A binder for the heat-inducible transcription repressor HrcA C-terminal domain-containing protein, from the Parcubacteria group, faces a chemically mixed site. The target's helices present Ile, Tyr, Phe and Val side chains next to Lys, Glu, Asp and Arg. The problem is to cover the nonpolar surface without stranding those charges away from water.

Target sequence: MLIIKMETRQQEILNLVIKEYSETAEPVGSQILVEKYKLDISPAPVRMEMVELSEGGYLNQPYTSAGRVPTDKAYRFFVDQLPPGQSFRQ

Starting nanobody sequence: QVQLQESGGGLVQPGGSLRLSCAASGFTSNTLYMSWVRQAPGEGREWVSGITIFTGGTDYADSVKGRFTIARDNVKNTLYLLMDSLKSDDTAVYYCAKLYLEEYGGRYGIGVSWGQGTQVTVSS

Predicted complex (target, then binder):
Amino acid sequence: MLIIKMETRQQEILNLVIKEYSETAEPVGSQILVEKYKLDISPAPVRMEMVELSEGGYLNQPYTSAGRVPTDKAYRFFVDQLPPGQSFRQ
Amino acid sequence: QVQLQESGGGLVQPGGSLRLSCAASGFTSNTLYMSWVRQAPGEGREWVSGITIFTGGTDYADSVKGRFTIARDNVKNTLYLLMDSLKSDDTAVYYCAKLYLEEYGGRYGIGVSWGQGTQVTVSS
Repeated sequence: MLIIKMETRQQEILNLVIKEYSETAEPVGSQILVEKYKLDISPAPVRMEMVELSEGGYLNQPYTSAGRVPTDKAYRFFVDQLPPGQSFRQ
Repeated sequence: QVQLQESGGGLVQPGGSLRLSCAASGFTSNTLYMSWVRQAPGEGREWVSGITIFTGGTDYADSVKGRFTIARDNVKNTLYLLMDSLKSDDTAVYYCAKLYLEEYGGRYGIGVSWGQGTQVTVSS
């Protein structure tokens, strides 16, 4: 099975969405990520990456105009990256 | 450092039940997600079930839906997999996995810890 590689920027954004959601239980928007985590880029490119992550099944928009929440696929992505018996950080 | 120990595997007849346990030790405050993954002889790994720690949300592979239940005991810091109506296709080594958040020099990463696995054999 061919797995589409996730870009480094997309990986960083996914990590931050997971972190932010784990702390707030609220859907995550691009503006909060840029402001709270002081990213070097504006919200528009971040939003584009979040849309791509959603199209890939890693994020979900629970309703129209909502931010994004991580899906089970996102958590499974991290689990699948390491073989049993290893620990690794992304 | 986080360590995971699975237990509860064994030999059981089709239609039988087992309860797997995964005890976690070490720092647990940054746990994001826990799951069970299985691997049958000569096959790749198959995700079985997972639980999102913050929300308590659970999900299951289609092959085990309705038969398996994932649960977590927050007091004992233990993950369970309750397996009912077992079939020969469920024979595998079952691994517990834990996703955790870590901070490294002002950045945030996702780490994964695995247990050693416990054998489940369903045979008549």

Nothing here is measured in a laboratory: the structures are predicted, and each effect is judged by the model's score for the interface. Numbering is sequential along each chain and follows no antibody scheme. Every substitution is made in the binder, on the best design so far, called the template.

## Design 1: positions 99, 104 and 110

Three substitutions fall in CDR3: Leu99 to Met, Tyr104 to Glu and Ile110 to Leu. Leu99 rests on target Tyr75, Phe78 and Val79, Tyr104 hydrogen-bonds to target Arg89, and Ile110 meets target Asn15 and Phe78. The design is about level by the score, and the template stays. Met99 trades Val79 for target Ile18, Glu104 forms a salt bridge with Arg89, and Leu110 keeps the same partners.

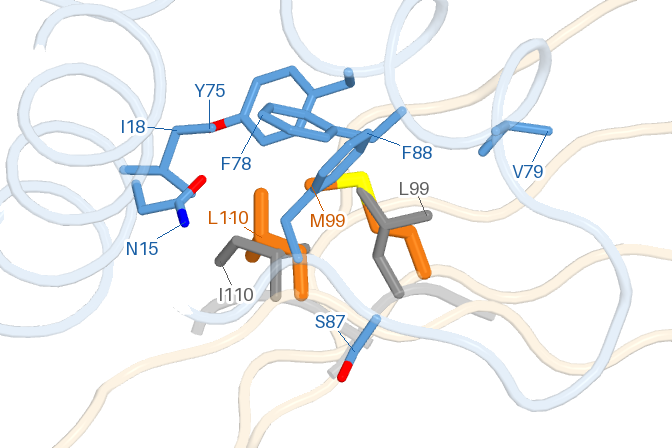
Ile110 to Leu and Leu99 to Met near target Asn15, Ile18, Tyr75 and Phe78, with old side chains gray, new ones orange and target residues blue. The close-ups each come from a single predicted structure, whose polar contacts are dashed; the description keeps to bonds found in a majority of the models.

## Design 2: positions 59 and 111

Asp59 to Ala removes a CDR2 carboxylate lying against target Asp72, while Gly111 to Ala alters a CDR3 residue that grazes target Phe88. By the model, binding is about as likely as before, and neither is kept. Ala59 still touches Asp72, but binder Arg107 loses its salt bridge to target Glu12, so losses may offset any relief of repulsion.

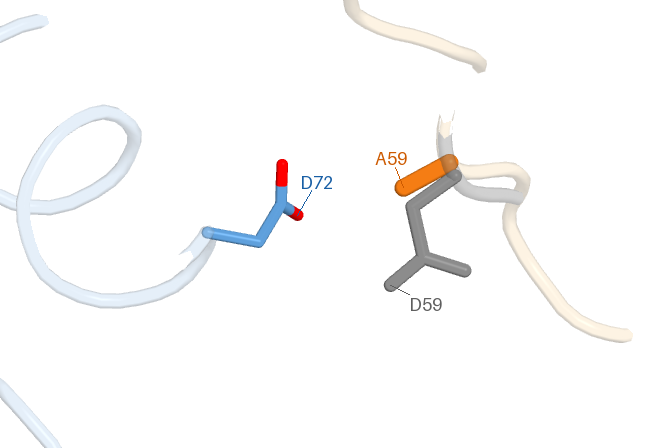
Asp59 to Ala beside target Asp72.

## Design 3: position 59

Asp59 to Phe puts an aromatic ring in place of the acid facing target Asp72. The result is superior by the score and becomes the template. Phe59 lies against Asp72. Since alanine also removed the charge, with no gain in its paired design, the ring's broader surface probably contributes.

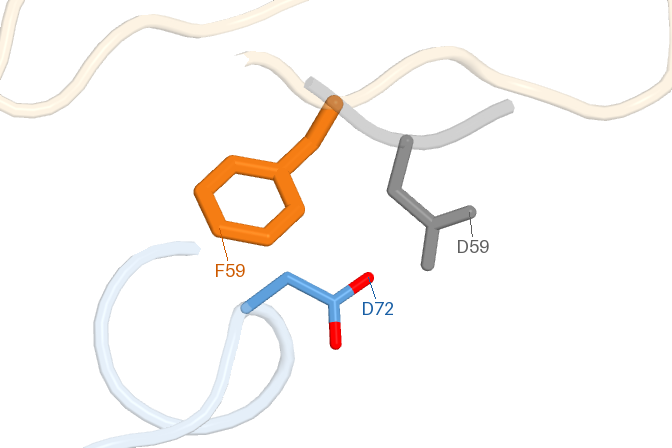
Asp59 to Phe beside target Asp72.

## Design 4: positions 33, 100 and 104

This design combines Tyr33 to Arg, Tyr100 to Ile and Tyr104 to Phe. Tyr33, in CDR1, covers target Tyr75 and Val79; neither CDR3 tyrosine has a stable contact in this template. The model finds it less likely to bind, and it is dropped. The binder shifts, bringing Ile100 to target Leu2 and Phe104 to target Ile4, while Arg33 and binder Leu99 both lack contact with Tyr75. Contacts near the target's N-terminus seem a poor exchange.

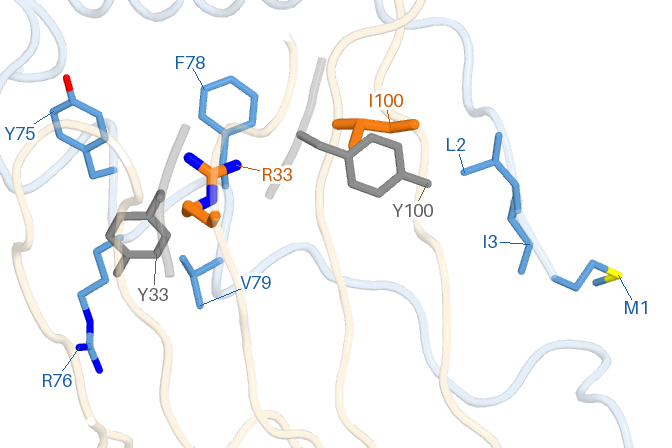
Tyr33 to Arg and Tyr100 to Ile, with target Leu2, Tyr75 and Val79.

## Design 5: positions 99 and 102

Leu99 to Phe enlarges the residue on target Tyr75, Phe78 and Val79, and Glu102 to Gly removes a CDR3 side chain with no regular partner. The design is far inferior by the score and is discarded. No reliable complex is predicted. Either crowding by the ring or a looser loop could be responsible.

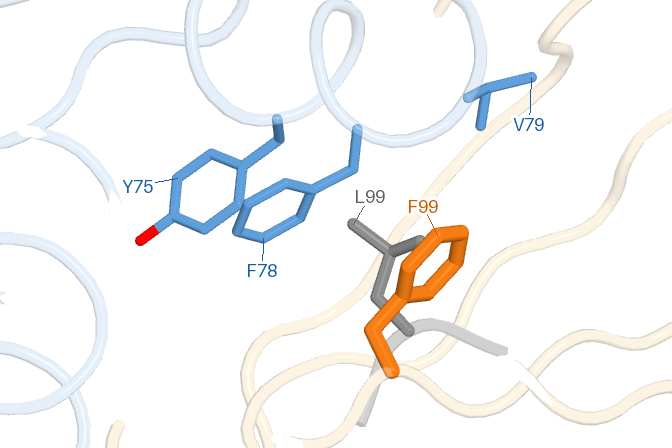
Leu99 to Phe, with target Tyr75, Phe78 and Val79.

## Design 6: positions 101, 107 and 110

CDR3 receives Leu101 to Asp, Arg107 to Trp and Ile110 to Arg. Leu101 touches target Lys19, Arg107 pairs with target Glu12, and Ile110 contacts target Asn15, Ile18 and Phe78. Binding is less likely, by the model, so the template stands. Arg110 adds hydrogen bonds to Asn15, but binder Tyr108 loses its own, Asp101 hardly reaches Lys19 and the salt bridge disappears. The losses apparently outweigh the gains.

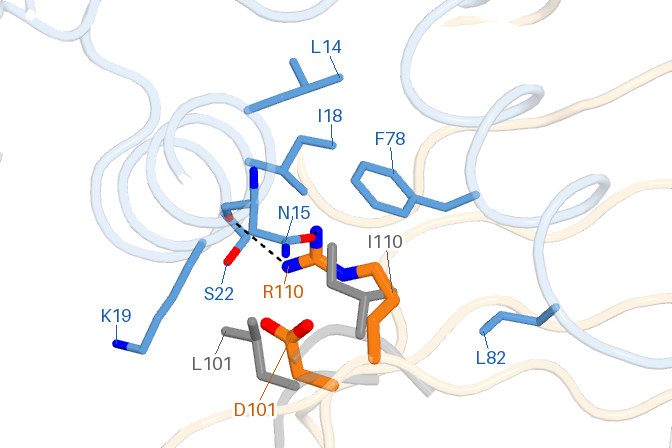
Ile110 to Arg and Leu101 to Asp, with target Asn15, Ile18, Lys19 and Phe78.

## Design 7: positions 33 and 54

Tyr33 to Asn shortens the residue over target Tyr75 and Val79, and Phe54 to His changes a CDR2 ring lying along target Ser22 through Ala25. The pair is inferior by the score and is set aside. Asn33 retains only Tyr75, and His54 only target Glu23. These smaller, more polar residues probably bury less surface.

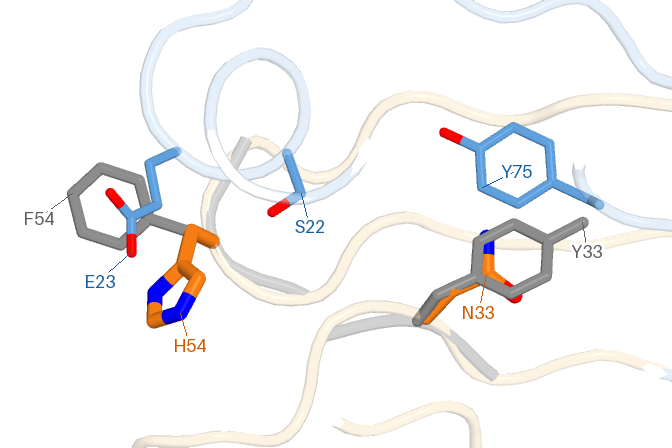
Phe54 to His and Tyr33 to Asn near target Ser22, Glu23 and Tyr75, with the old binder laid onto the new pose.

## Design 8: position 99

Leu99 to Ser offers target Tyr75, Phe78 and Val79 a small hydroxyl in place of a branched hydrocarbon. By the model, this design is far less likely to bind, and leucine stays. The binder cannot be placed with confidence. With methionine tolerated earlier, this single substitution suggests a need for nonpolar bulk of about leucine's size.

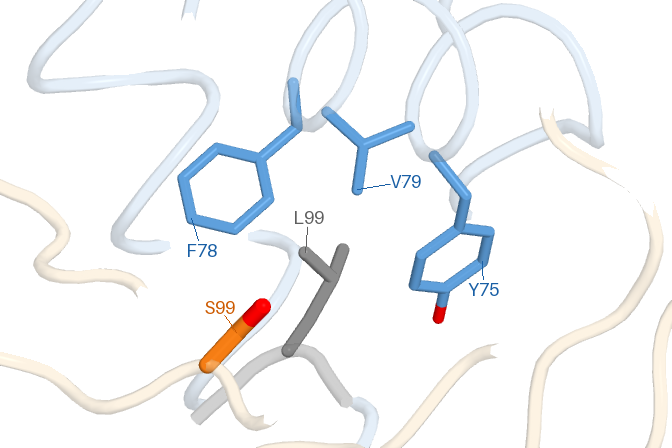
Leu99 to Ser, with target Tyr75, Phe78 and Val79.

## Design 9: positions 33 and 52

Tyr33 to Trp and, in CDR2, Thr52 to Ile change two neighbors of target Tyr75; Tyr33 also touches target Val79. The design is more likely to bind, by the model, and both are carried forward. Trp33 spans target Asp72, Tyr75 and Arg76, while Ile52 stays on Tyr75. The larger ring and the added hydrocarbon plausibly cover this helix more fully.

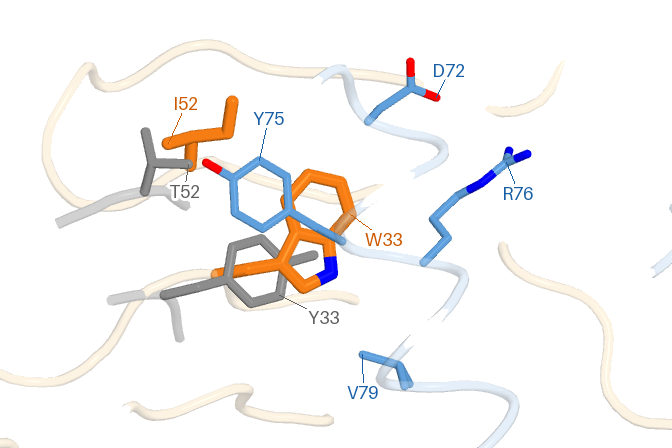
Tyr33 to Trp and Thr52 to Ile, with target Asp72, Tyr75, Arg76 and Val79.

## Design 10: positions 32, 52 and 110

The substitutions are Leu32 to Tyr, Ile52 to Tyr and Ile110 to Thr. Leu32 of CDR1 touches target Ile18, Ile52 touches target Tyr75, and Ile110 sits among target Asn15, Ile18 and Phe78. By the score the design is far inferior, and it is rejected. No dependable pose remains to show whether the bulky tyrosines or the polar threonine matter more.

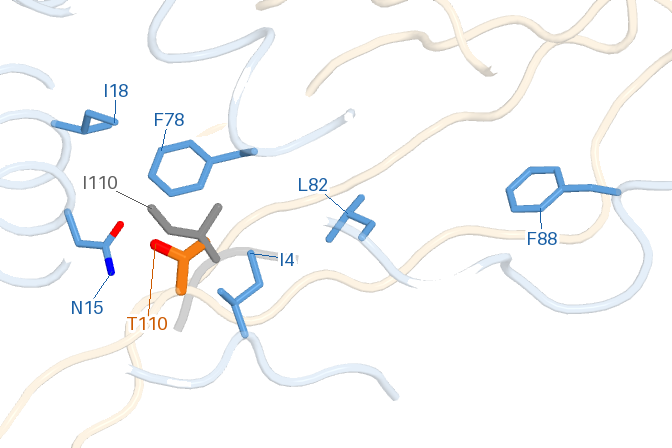
Ile110 to Thr, with target Asn15, Ile18 and Phe78.

## Design 11: positions 54, 108 and 109

Phe54 to Pro accompanies Tyr108 to Phe and Gly109 to Asn in CDR3. In this template Phe54 touches target Ser22, Tyr108 lies on target Leu16 and Lys19, and Gly109 has no lasting contact. The combination is superior by the score and becomes the template. Pro54 keeps Ser22, Phe108 adds target Asn15, and Asn109 finds no steady partner. Closer packing or a stiffer CDR2 may help, but no substitution is isolated.

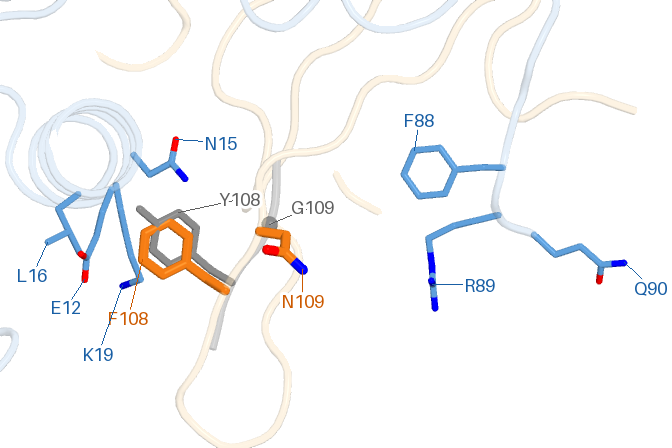
Tyr108 to Phe and Gly109 to Asn, with target Asn15, Leu16 and Lys19.

## Design 12: positions 29, 33 and 52

Here Ser29 to Phe joins Trp33 to Met and Ile52 to Thr. Ser29, in CDR1, has no regular partner; the other two cover target Tyr75, and Trp33 also meets target Asp72. The model rates binding far less likely, and none is kept. In a shifted pose, Met33 holds only Tyr75 and Thr52 moves to target Ser22. Thinner packing around Tyr75 may let the binder slide.

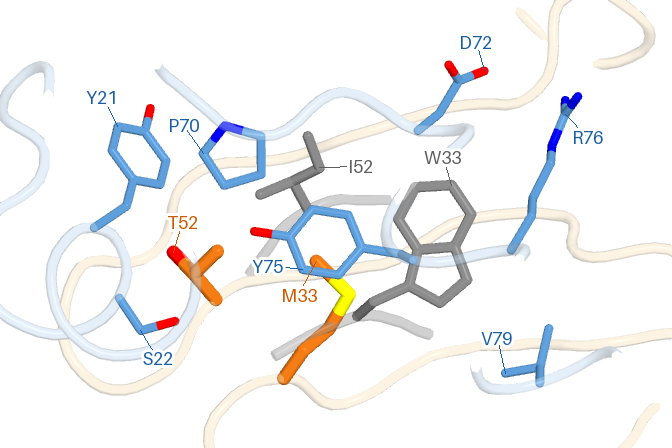
Trp33 to Met and Ile52 to Thr, with target Ser22, Asp72 and Tyr75.

## Design 13: positions 59 and 100

Phe59 to Leu replaces the ring on target Asp72, and Tyr100 to Phe alters a residue that brushes target Phe88. The design is far inferior by the score, leaving the template unchanged. Leu59 still touches Asp72 and Phe100 has no stable contact, while binder Glu103 loses a salt bridge to target Lys19. These changes do not readily explain so large a fall.

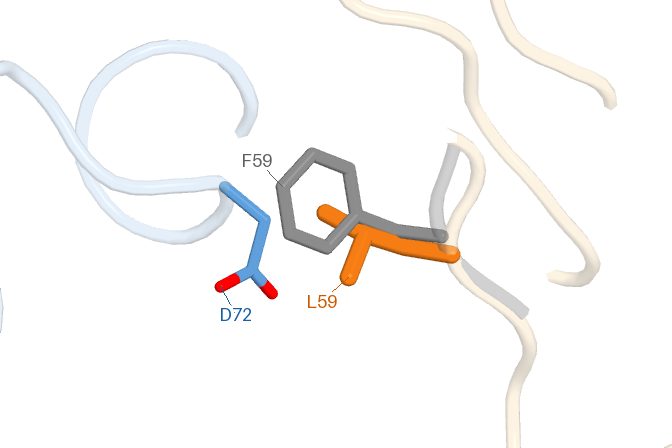
Phe59 to Leu beside target Asp72.

## Design 14: positions 35 and 108

Ser35 to Phe enlarges a CDR1 residue that just reaches target Val79, and Phe108 to Gly removes the ring on target Asn15, Leu16 and Lys19. This design is far less likely to bind, by the model, and is dropped. Its placement is uncertain; crowding at 35 and lost packing at 108 are both plausible causes.

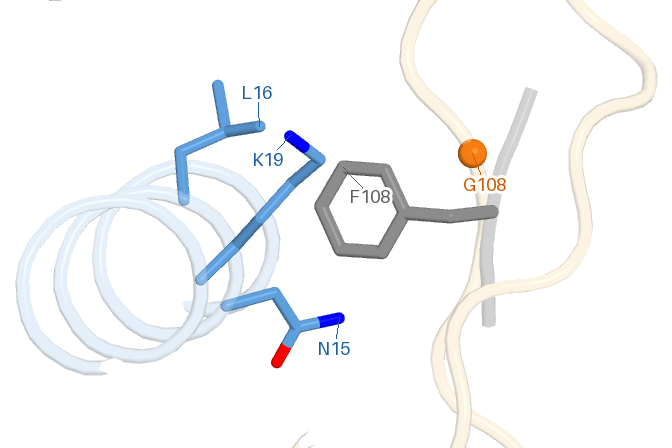
Phe108 to Gly, with target Asn15, Leu16 and Lys19.

## Design 15: position 33

Trp33 to Tyr restores the original residue where tryptophan touches target Asp72 and Tyr75. The reversion is inferior by the score, so tryptophan stays. Tyr33 contacts target Tyr75 and Val79, and binder Glu103 again parts from target Lys19. This isolates a benefit of Trp33, probably its reach toward Asp72.

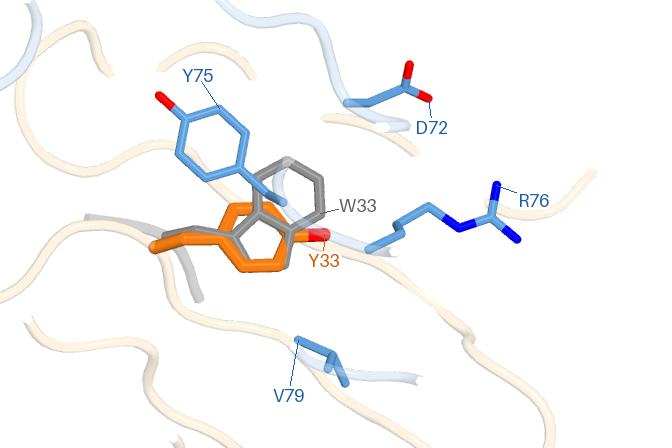
Trp33 to Tyr, with target Asp72, Tyr75, Arg76 and Val79.

## Design 16: positions 55 and 112

Thr55 to Tyr enlarges a CDR2 residue on target Tyr21 and Ala25, and Val112 to Leu a CDR3 residue on target Val79 and Leu82. The score is essentially unchanged, and neither is adopted. Tyr55 only skims Tyr21 and Leu112 keeps the same partners, so the extra bulk seems to add little.

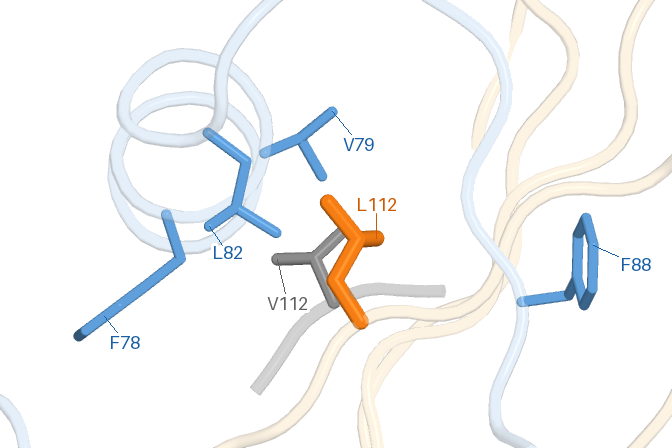
Val112 to Leu, with target Phe78, Val79 and Leu82.

## Design 17: positions 35 and 110

Ser35 to Ile adds bulk at the edge of target Val79, while Ile110 to Gln places an amide at the position facing target Asn15, Ile18 and Phe78. By the score this is far inferior, and the template stands. No trustworthy pose emerges. Limited room at 35 or lost nonpolar packing at 110 could account for it.

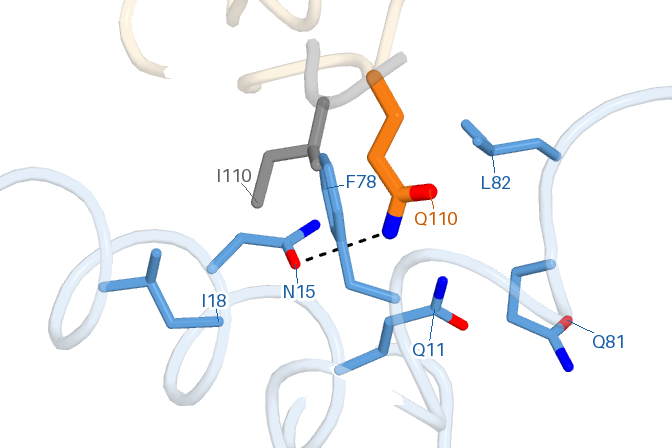
Ile110 to Gln, with target Asn15, Ile18 and Phe78.

## Design 18: position 111

Gly111 to Lys adds a long, charged side chain where glycine grazes target Phe88. The design is more likely to bind, by the model, and becomes the template. Lys111 has no consistent target contact, although binder Trp33 regains target Arg76. The contacts offer no direct explanation; an effect on loop shape is possible.

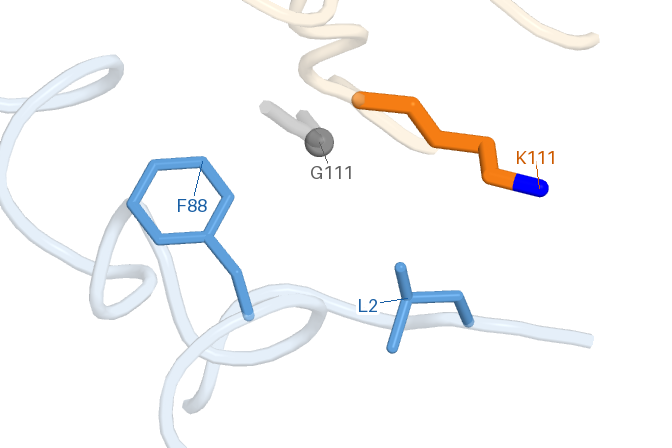
Gly111 to Lys, with target Leu2 and Phe88.

## Design 19: position 32

Leu32 to Ala trims a side chain that now touches target Ile18 and Tyr75. Binding becomes far less likely, by the model, and leucine is retained. The prediction settles on no convincing complex, which suggests that Leu32 is an anchor bridging these two target residues.

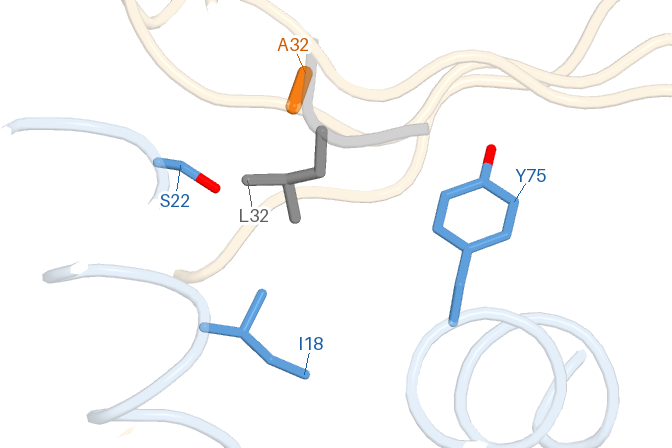
Leu32 to Ala, with target Ile18, Ser22 and Tyr75.

## The resulting binder

Design 18 is the best overall, far superior to the start by the score and with a confidently predicted interface. It carries Tyr33 to Trp, Thr52 to Ile, Phe54 to Pro, Asp59 to Phe, Tyr108 to Phe, Gly109 to Asn and Gly111 to Lys.

Final sequence: QVQLQESGGGLVQPGGSLRLSCAASGFTSNTLWMSWVRQAPGEGREWVSGIIIPTGGTFYADSVKGRFTIARDNVKNTLYLLMDSLKSDDTAVYYCAKLYLEEYGGRFNIKVSWGQGTQVTVSS

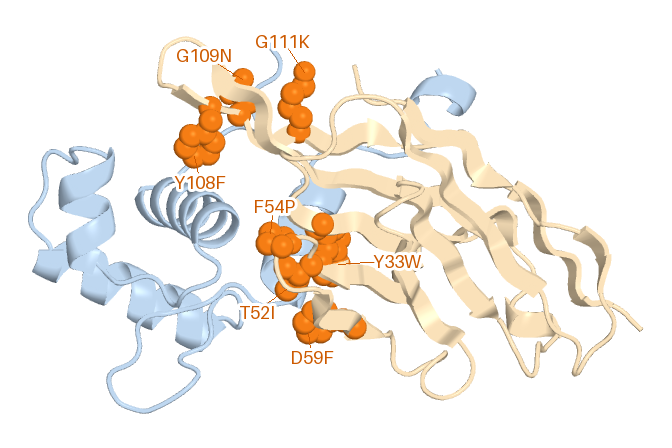
The final complex, with the target pale blue, the binder pale orange and the side chains that differ from the start as orange spheres.

The predictions favor a binder that covers target Ile18, Tyr75, Phe78 and Val79 with well-fitted nonpolar side chains. Single substitutions support leucine at binder positions 32 and 99, tryptophan at 33, and phenylalanine over aspartate at 59, opposite target Asp72. They also support Lys111, for unclear reasons. Binder Ile52, Phe108 and Ile110 extend the packing, though their evidence comes only from combined substitutions, and framework Trp47 and Trp114 add untested contacts.

The predictions disfavor small residues at 32 or 99 and anything smaller than tryptophan at 33. Less certainly, they disfavor bulk at 35, a polar residue at 110, a ring at 99, and loss of the rings at 59 and 108.